Substitutions in a minibinder against a Corynebacterium DUF4259 protein

The target is a DUF4259 domain-containing protein from Corynebacterium, possibly one domain of it.

Target sequence: MSAWDEEIFSVEANVDFLDELDSLEEDEVEQAVIDAALLTANQNPASVSEDELLNGRAAATIVAIWAGAPFSAGEVADTYPFIRNRPATVSDEAVEAATAVLEGVGEDEAGASLDQFLEALA

Starting binder: MSRRRRFLVRQVRILVERVLFIYREGDPESPRDKVLLEVIARILAFLIRRYGPEEVERVIRRVLEEQ

The predicted pose of the binder on its target:
């Protein structure tokens, strides 16, 4: 059974997203991640396209990893080192947006491993 | 289509669909939707800087024709 981060980072829309993020400079990648989370945060799922939702959830997971969550998707970590390269600080805005996104994940979509990411954001 | 092109098309579609939703079902004058429009504008500016205005315009036109 795959961990939350392994599953969310493996979907096609997110592989495309991570590939693009990997080509950016550090300050650009940080802003791109935060903006994807902000766009999705506090939205009614019915009003958000599947691609936006998937990208927002991946972005929120990255913010959680930057905030200290365990990063169990080792192949992804090797392919996309920016996910481990934590910014000096993770802003309150980023943390709030990521929390809102991950709290929107239904219990039937998430396993126990999602809680680790939410705990890191607390 | 390349992964870069696929990413650009996805991002533009996300932005267009969100803007259309705000104007059709939301309230572009509300504080919440104004904040969303500002985030959308920042993402669009990033896409324009990275891909060039001509390519972004072309993709916007394509996405609007799909709507």
């Amino acid at each position: 059974m795959s961990a939350w981060d392994e599953e969310i980072f493996s979907v096609e829309a997110n592989v495309d997203f991570l590939d693009e993020l990997d080509s950016l400079e550090e300050d650009e990648v940080e802003q791109a991640v935060i903006d994807a989370a902000l766009l999705t945060a506090n939205q009614n799922p019915a009003s958000v396209s599947e691609d936006e939702l998937l990208n927002g959830r991946a972005a929120a997971t990255i913010v959680a990893i930057w905030a200290g969550a365990p990063f169990s998707a080792g192949e992804v970590a090797d392919t996309y080192p920016f996910i481990r390269n934590r910014p000096a600080t993770v802003s309150d805005e980023a943390v709030e947006a990521a929390t809102a996104v991950l709290e929107g994940v239904g219990e039937d979509e998430a396993g126990a491993s999602l809680d680790q990411f939410l705990e890191a954001l607390a | 289509m390349s992964r870069r092109r696929r990413f650009l098309v996805r991002q533009v579609r996300i932005l267009v669909e969100r803007v259309l939703f705000i104007y059709r079902e939301g309230d572009p004058e509300s504080p919440r939707d104004k904040v969303l429009l500002e985030v959308i504008a920042r993402i669009l500016a990033f896409l324009i800087r990275r891909y060039g205005p001509e390519e972004v315009e072309r993709v916007i036109r394509r996405v609007l024709e799909e709507q």

All structures and outcomes here come from computer prediction, and none has been measured.

Q: In the starting binder, Phe21 on helix 1 rests against target Ser47, while Leu36 on helix 2 only grazes target Leu38, Leu39 and Gln43. With Phe21Tyr and Leu36Gln, would the binder hold on more firmly?

A: Yes, more firmly, by prediction. Tyr21 stays against Ser47, and Gln36 packs on target Leu39 while hydrogen bonding to Gln43 and the Leu38 backbone. Its amide plausibly reaches polar partners that leucine cannot use, though either substitution may contribute. This design becomes the parent, the best so far, on which the next round builds.

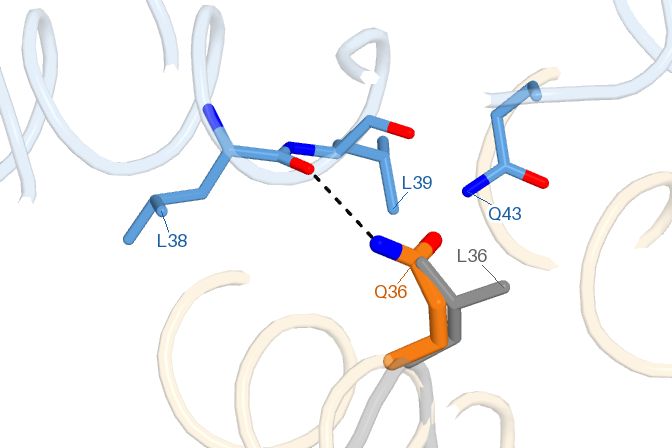
Leu36Gln beside target Leu38, Leu39 and Gln43, with the old side chain gray, the new one orange and target residues blue. The close-ups each come from a single predicted structure, whose polar contacts are dashed; some don't hold up in repeat predictions, and the text doesn't count them.

Q: On helix 1, Phe7 lies against target Phe17 and Glu20, and Leu15 brushes target Leu39. Is the Phe7Leu, Leu15Thr variant expected to keep, gain or lose binding?

A: It is likely to lose a great deal, so the parent stays. Leu7 touches target Asp16 and Glu20 but misses Phe17, and Thr15 has no steady partner. Giving up the contact between aromatic rings may be part of the cost.

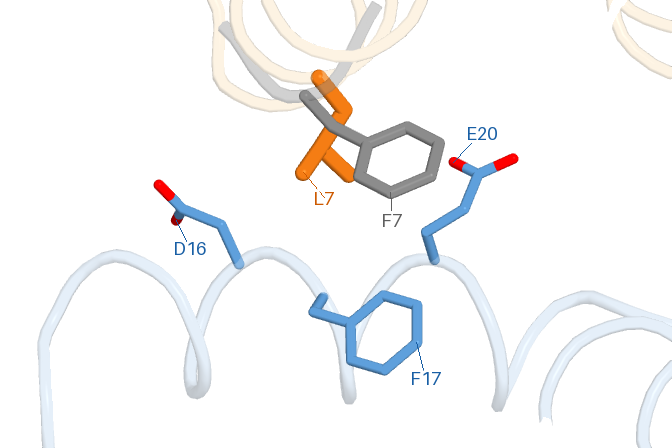
Phe7Leu with target Asp16, Phe17 and Glu20.

Q: Binder Arg10, on helix 1, forms salt bridges with target Asp16 and Asp51. On helix 2, Gln36 has its hydrogen bonds and Phe46 rests on target Leu24. Would you expect Arg10Ile, Gln36Val and Phe46Tyr to destabilise the complex?

A: Yes, the complex is likely much destabilised, and all are discarded. Ile10 merely packs on target Asp51, and Val36 on target Asn42. Tyr46 adds a hydrogen bond to target Glu20, which apparently cannot offset the lost polar contacts.

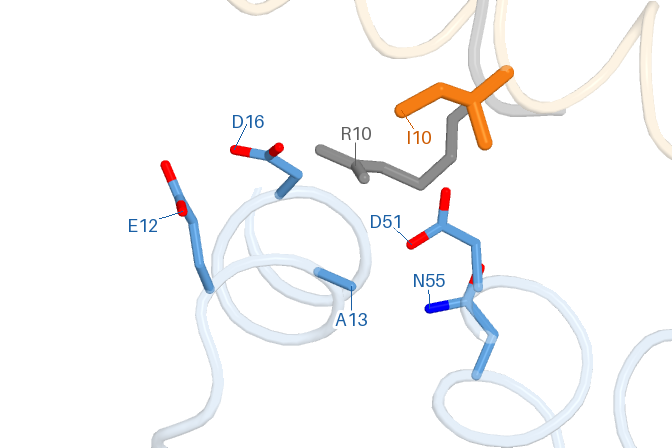
Arg10Ile among target Glu12, Ala13, Asp16 and Asp51.

Q: Arg5 on helix 1 has no steady partner, while on helix 2 Ile40 packs on target Leu39 and Tyr51 hydrogen bonds to target Glu20. Had the parent carried Arg5Gln, Ile40Val and Tyr51His, would it grip more firmly?

A: Yes, the predicted grip is firmer, and this becomes the parent. Gln5 is also unengaged, while Val40 and His51 only skim the old partners. These contacts do not explain the gain.

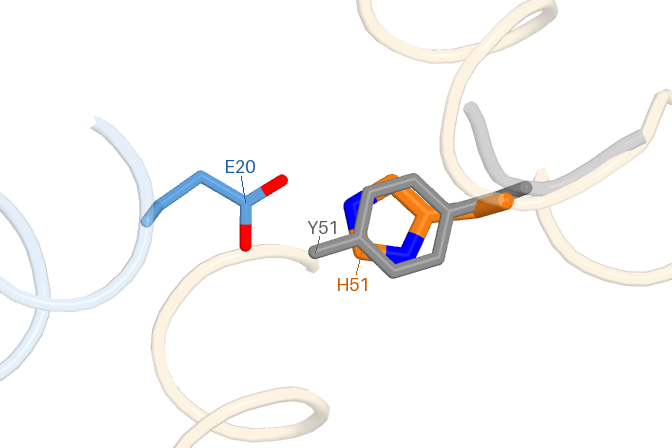
Tyr51His next to target Glu20.

Q: Arg6 on helix 1 pairs with target Asp16, and Arg32 on helix 2 hydrogen bonds to target Gln43 and the Asn42 backbone. Should Arg6Leu with Arg32Asp keep, gain or lose binding?

A: A large loss is predicted, and neither is kept. Leu6 and Asp32 both lack steady contacts. Removing positive charges and adding a negative one probably suits this acidic target poorly.

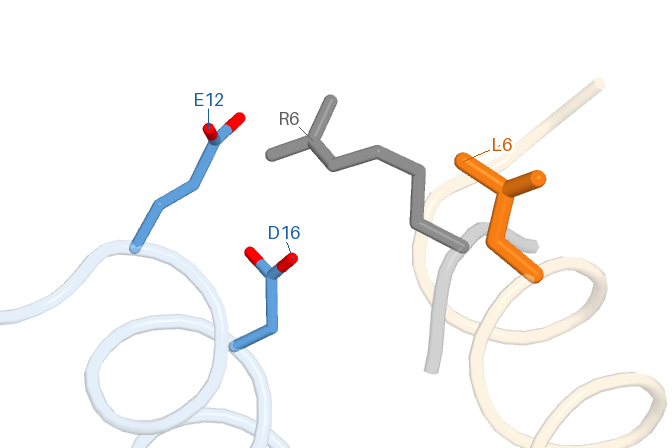
Arg6Leu near target Glu12 and Asp16.

Q: Binder Arg6 and Phe7 cover target Asp16, Phe17 and Glu20, and Val39 on helix 2 sits against target Asp35, Leu38 and Leu39. Would Arg6Lys, Phe7Lys and Val39Arg destabilise the complex?

A: Yes, severely, according to the prediction, so the parent stands. The variant cannot be placed on the target reliably, leaving no contacts to read. Extra positive charge may be unhelpful where it replaces hydrophobic packing.

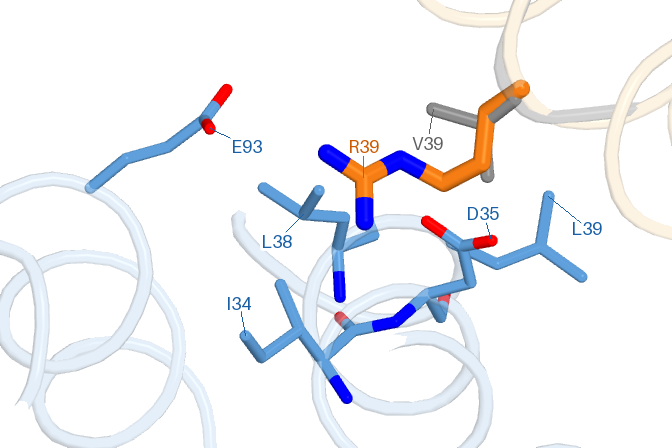
Val39Arg near target Asp35, Leu38 and Leu39, with the variant laid onto the parent's pose.

Q: Arg3 on helix 1 forms salt bridges with target Asp16 and Asp19. On helix 2, Arg42 pairs with target Asp35 and Arg49 grazes target Glu28. With Arg3Ser, Arg42Gln and Arg49Met, would the binder hold more firmly?

A: No, far less firmly in the model, and the variant is dropped. The binder shifts, the new residues make glancing contact at most, and binder Arg6 loses target Asp16. The charge pairs probably help fix the helices in position.

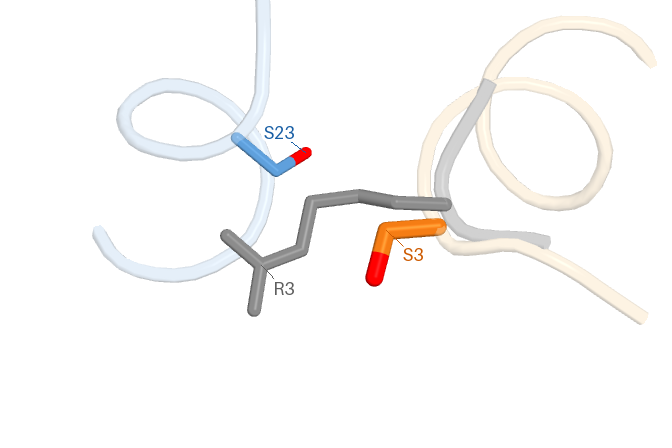
Arg3Ser near target Ser23, with the old binder laid onto the new pose.

Q: On helix 1, Glu17 brushes target Ser49, and Tyr21 rests on target Ser47 and now hydrogen bonds to Asn44. Is Glu17Arg with Tyr21Phe expected to keep, gain or lose binding?

A: It is likely to lose binding, so the parent is unchanged. Arg17 hydrogen bonds to the backbone of target Ala46 and Ser47, but Phe21 has no hydroxyl for Asn44. That loss may matter, as may the broken salt bridge between binder Arg10 and target Glu12.

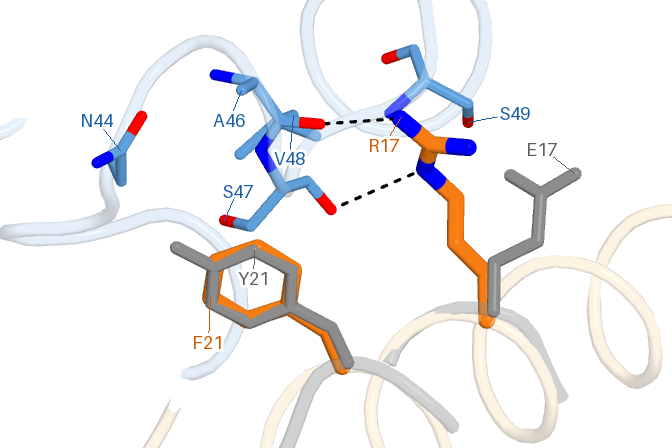
Glu17Arg and Tyr21Phe beside target Asn44, Ala46, Ser47 and Ser49.

Q: Binder Arg6 pairs with target Asp16, and Ile43 on helix 2 packs on target Asp35 and Leu39. Would you expect Arg6Lys and Ile43Leu to destabilise the complex?

A: Yes, it is likely greatly destabilised, and both are set aside. Lys6 finds no steady partner, and Leu43 keeps only Asp35. Shape seems to matter beyond charge or hydrophobicity, since lysine lacks arginine's broad hydrogen-bonding tip and leucine branches differently from isoleucine.

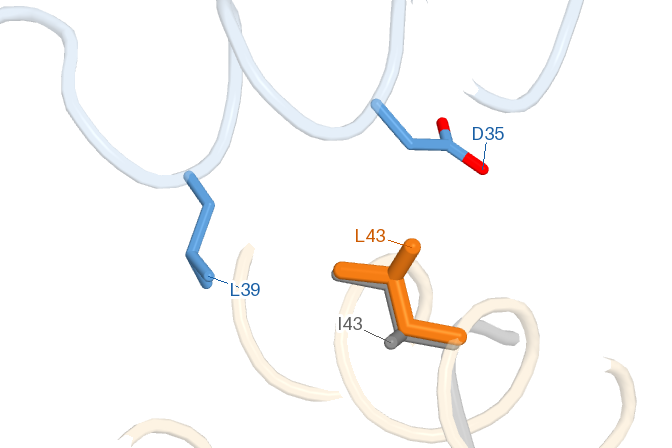
Ile43Leu against target Asp35 and Leu39.

Q: Binder Phe7 packs on target Phe17, Arg10 bridges target Glu12, Asp16 and Asp51, and Phe46 lies on target Leu24. Had the parent carried Phe7Asn, Arg10Met and Phe46Asp, would it hold more firmly?

A: No, the predicted hold is far weaker, and the parent remains. No trustworthy arrangement of the complex emerges. Losing aromatic packing and a well-connected charge, while adding an acid near an acidic surface, is a plausible cause.

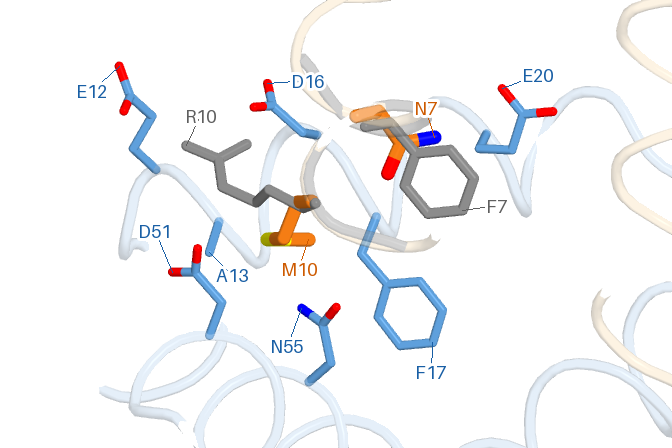
Arg10Met and Phe7Asn near target Glu12, Asp16, Phe17 and Asp51, with the variant laid onto the parent's pose.

Q: On helix 1, Arg6 pairs with target Asp16 and Gln11 hydrogen bonds to target Asn55, while Gln36 on helix 2 engages target Leu38, Leu39 and Gln43. Should Arg6His, Gln11Arg and Gln36Ser keep, gain or lose binding?

A: They are likely to lose much of it, and none is retained. Arg11 keeps Asn55 and adds a salt bridge to target Glu20, but His6 hardly reaches Asp16 and Ser36 holds only Gln43. The shorter side chains may cost more than the new bridge returns.

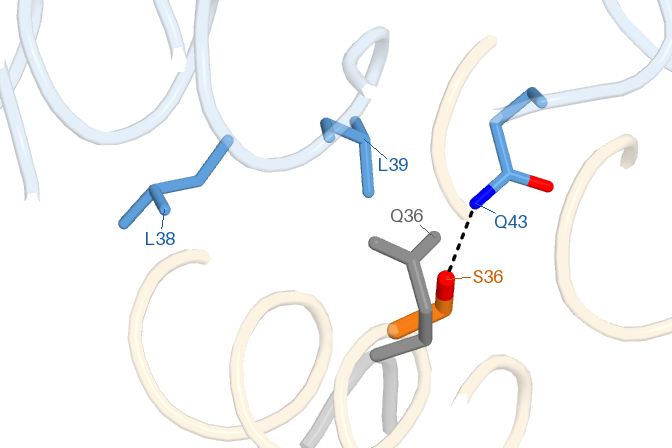
Gln36Ser with target Leu38, Leu39 and Gln43.

Q: Binder Arg6 meets target Asp16, and Phe46 meets target Leu24. Would Arg6Asn and Phe46Leu destabilise the complex?

A: Yes, it is likely destabilised, so the parent stays. Leu46 still packs on Leu24 and adds target Glu28, whereas Asn6 has no steady contact and binder Arg10 loses target Glu12. This points tentatively to the weakened network on helix 1.

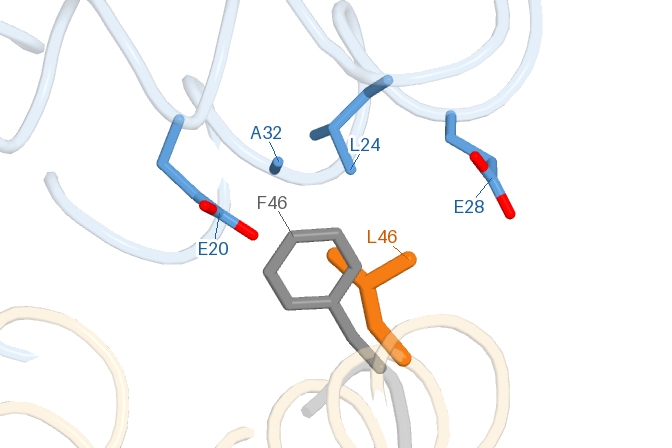
Phe46Leu among target Glu20, Leu24, Glu28 and Ala32.

Q: Binder Arg6 pairs with target Asp16, Val39 packs on target Asp35, Leu38 and Leu39, and His51 skims target Glu20. With Arg6His, Val39Met and His51Arg, would the grip be firmer?

A: No, it is predicted to be much looser, and the variant is discarded. Arg51 forms a salt bridge with Glu20, but His6 only grazes Asp16. Both Met39 and binder Arg42 lose their packing on Asp35, suggesting that methionine's extra bulk unsettles helix 2.

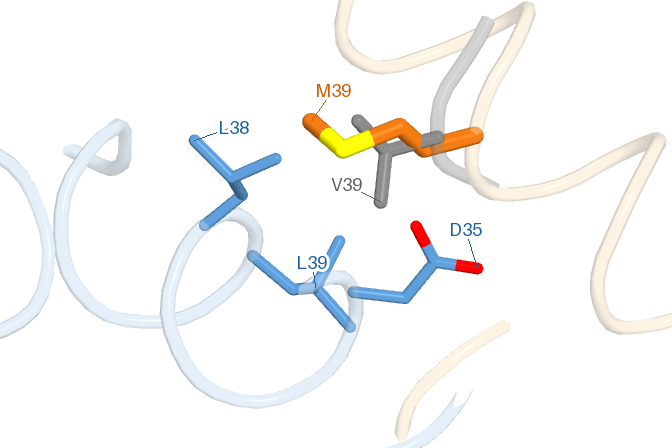
Val39Met against target Asp35, Leu38 and Leu39.

Q: Binder Phe7 touches target Phe17, Arg10 bridges target Glu12, Asp16 and Asp51, and Gln36 hydrogen bonds to target Leu38 and Gln43. Is the Phe7Met, Arg10Gln, Gln36Ile variant expected to keep, gain or lose binding?

A: A heavy loss is likely, and the parent stands. Met7 touches only Asp16, Gln10 just hydrogen bonds to Asp51, and Ile36 packs without hydrogen bonding. A neutral amide probably cannot replace arginine among clustered acids, though the other substitutions may share responsibility.

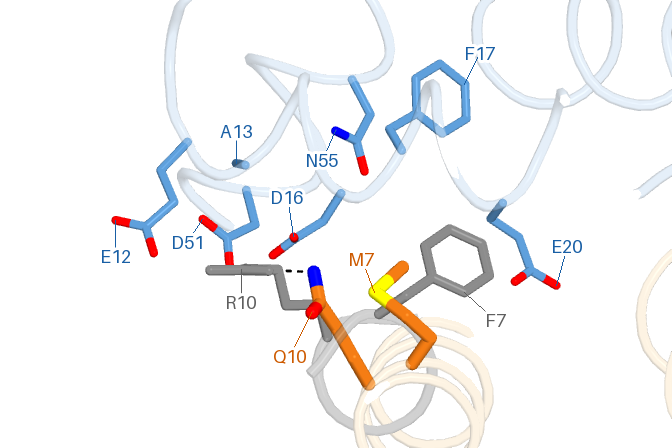
Arg10Gln and Phe7Met among target Glu12, Asp16, Phe17 and Asp51.

Q: Binder Tyr21 contacts target Asn44 and Ser47, Gln36 engages target Leu38, Leu39 and Gln43, and Arg49 brushes target Glu28. Would you expect Tyr21Gln, Gln36Trp and Arg49Glu to destabilise the complex?

A: Yes, strongly, by prediction, so none carries forward. Gln21 hydrogen bonds to Ser47 but loses Asn44. Trp36 packs broadly and hydrogen bonds to the target Ala41 backbone, yet binder Arg32 loses target Asn42. Glu49 has no steady partner and may be repelled by Glu28.

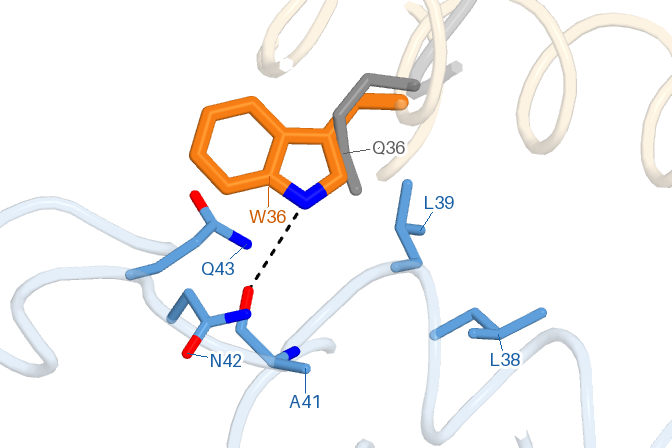
Gln36Trp beside target Leu39, Ala41, Asn42 and Gln43.

Q: On helix 1, Arg10 bridges target Glu12, Asp16 and Asp51, and Ile14 packs on target Asp51 and Glu52. Binder Val39 meets target Asp35, Leu38 and Leu39. Had the parent carried Arg10His, Ile14Leu and Val39Leu, would it hold more firmly?

A: No, less firmly in the model, and the parent is kept. The binder shifts, with His10 hydrogen bonding to target Glu20. Binder Leu14 loses target Asp51, and binder Leu39 loses target Asp35. Without the Arg10 salt bridges, helix 1 may be freer to slide.

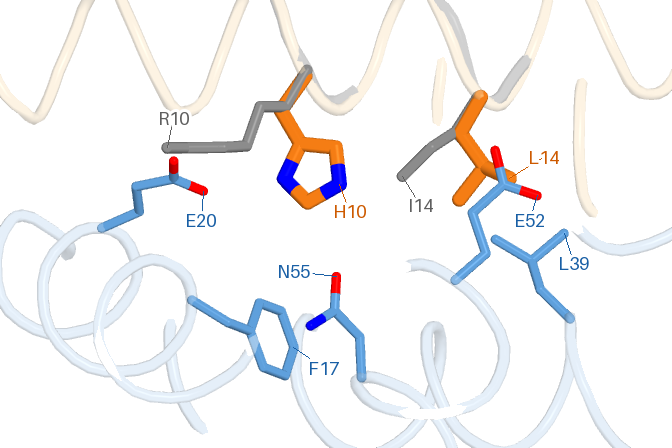
Arg10His and Ile14Leu near target Glu20, Leu39 and Glu52, with the old binder laid onto the new pose.

Q: On helix 1, Glu17 grazes target Ser49, and Arg18 hydrogen bonds to target Gln43 and Ser47 and pairs with Glu52. Phe46 on helix 2 rests on target Leu24. Should Glu17His, Arg18Lys and Phe46Arg keep, gain or lose binding?

A: They are likely to gain binding, and all are kept. His17 packs on Ser47. Lys18 gives up Gln43 but retains Glu52 and Ser47, and hydrogen bonds to the backbone of target Leu39 and Ser47. Arg46 packs on target Leu24 and Ala32 and forms a salt bridge with Asp35. Its long stem and charged tip seem suited to this mixed patch, although no substitution is tested alone.

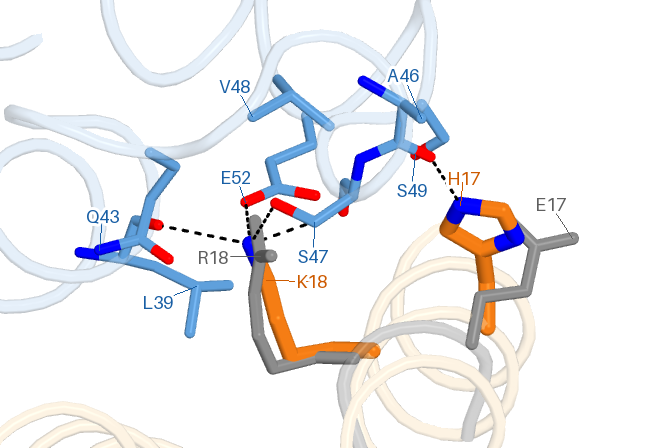
Arg18Lys and Glu17His among target Leu39, Gln43, Ser47 and Glu52.

That variant is the best overall, with a confidently modelled interface and far better predicted binding than the start. It carries Arg5Gln, Glu17His, Arg18Lys, Phe21Tyr, Leu36Gln, Ile40Val, Phe46Arg and Tyr51His.

Final binder: MSRRQRFLVRQVRILVHKVLYIYREGDPESPRDKVQLEVVARILARLIRRHGPEEVERVIRRVLEEQ

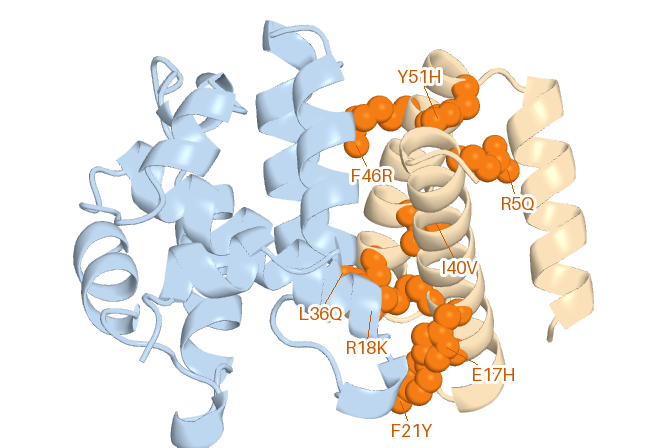
The final complex, with the target pale blue, the binder pale orange and side chains that differ from the start as orange spheres.

Because substitutions always come in groups, advice on single positions is inference. On helix 1, the predictions favor arginines at 3, 6 and 10 facing target Glu12, Asp16, Asp19 and Asp51, with aromatic Phe7 against target Phe17. They also favor binder Ile14 and Lys18 at target Glu52, and the Tyr21 hydroxyl at target Asn44.

On helix 2, they favor the Gln36 amide beside target Leu38 and Gln43, compact branched Val39 and Ile43, and arginines at 42 and 46 around target Asp35. They disfavor variants that replace binder Arg6, Phe7 or Arg10, enlarge position 39, or add acidic side chains. Overall, the predictions favor positive charges with the reach to meet the target's acids, set around closely fitting hydrophobic contacts.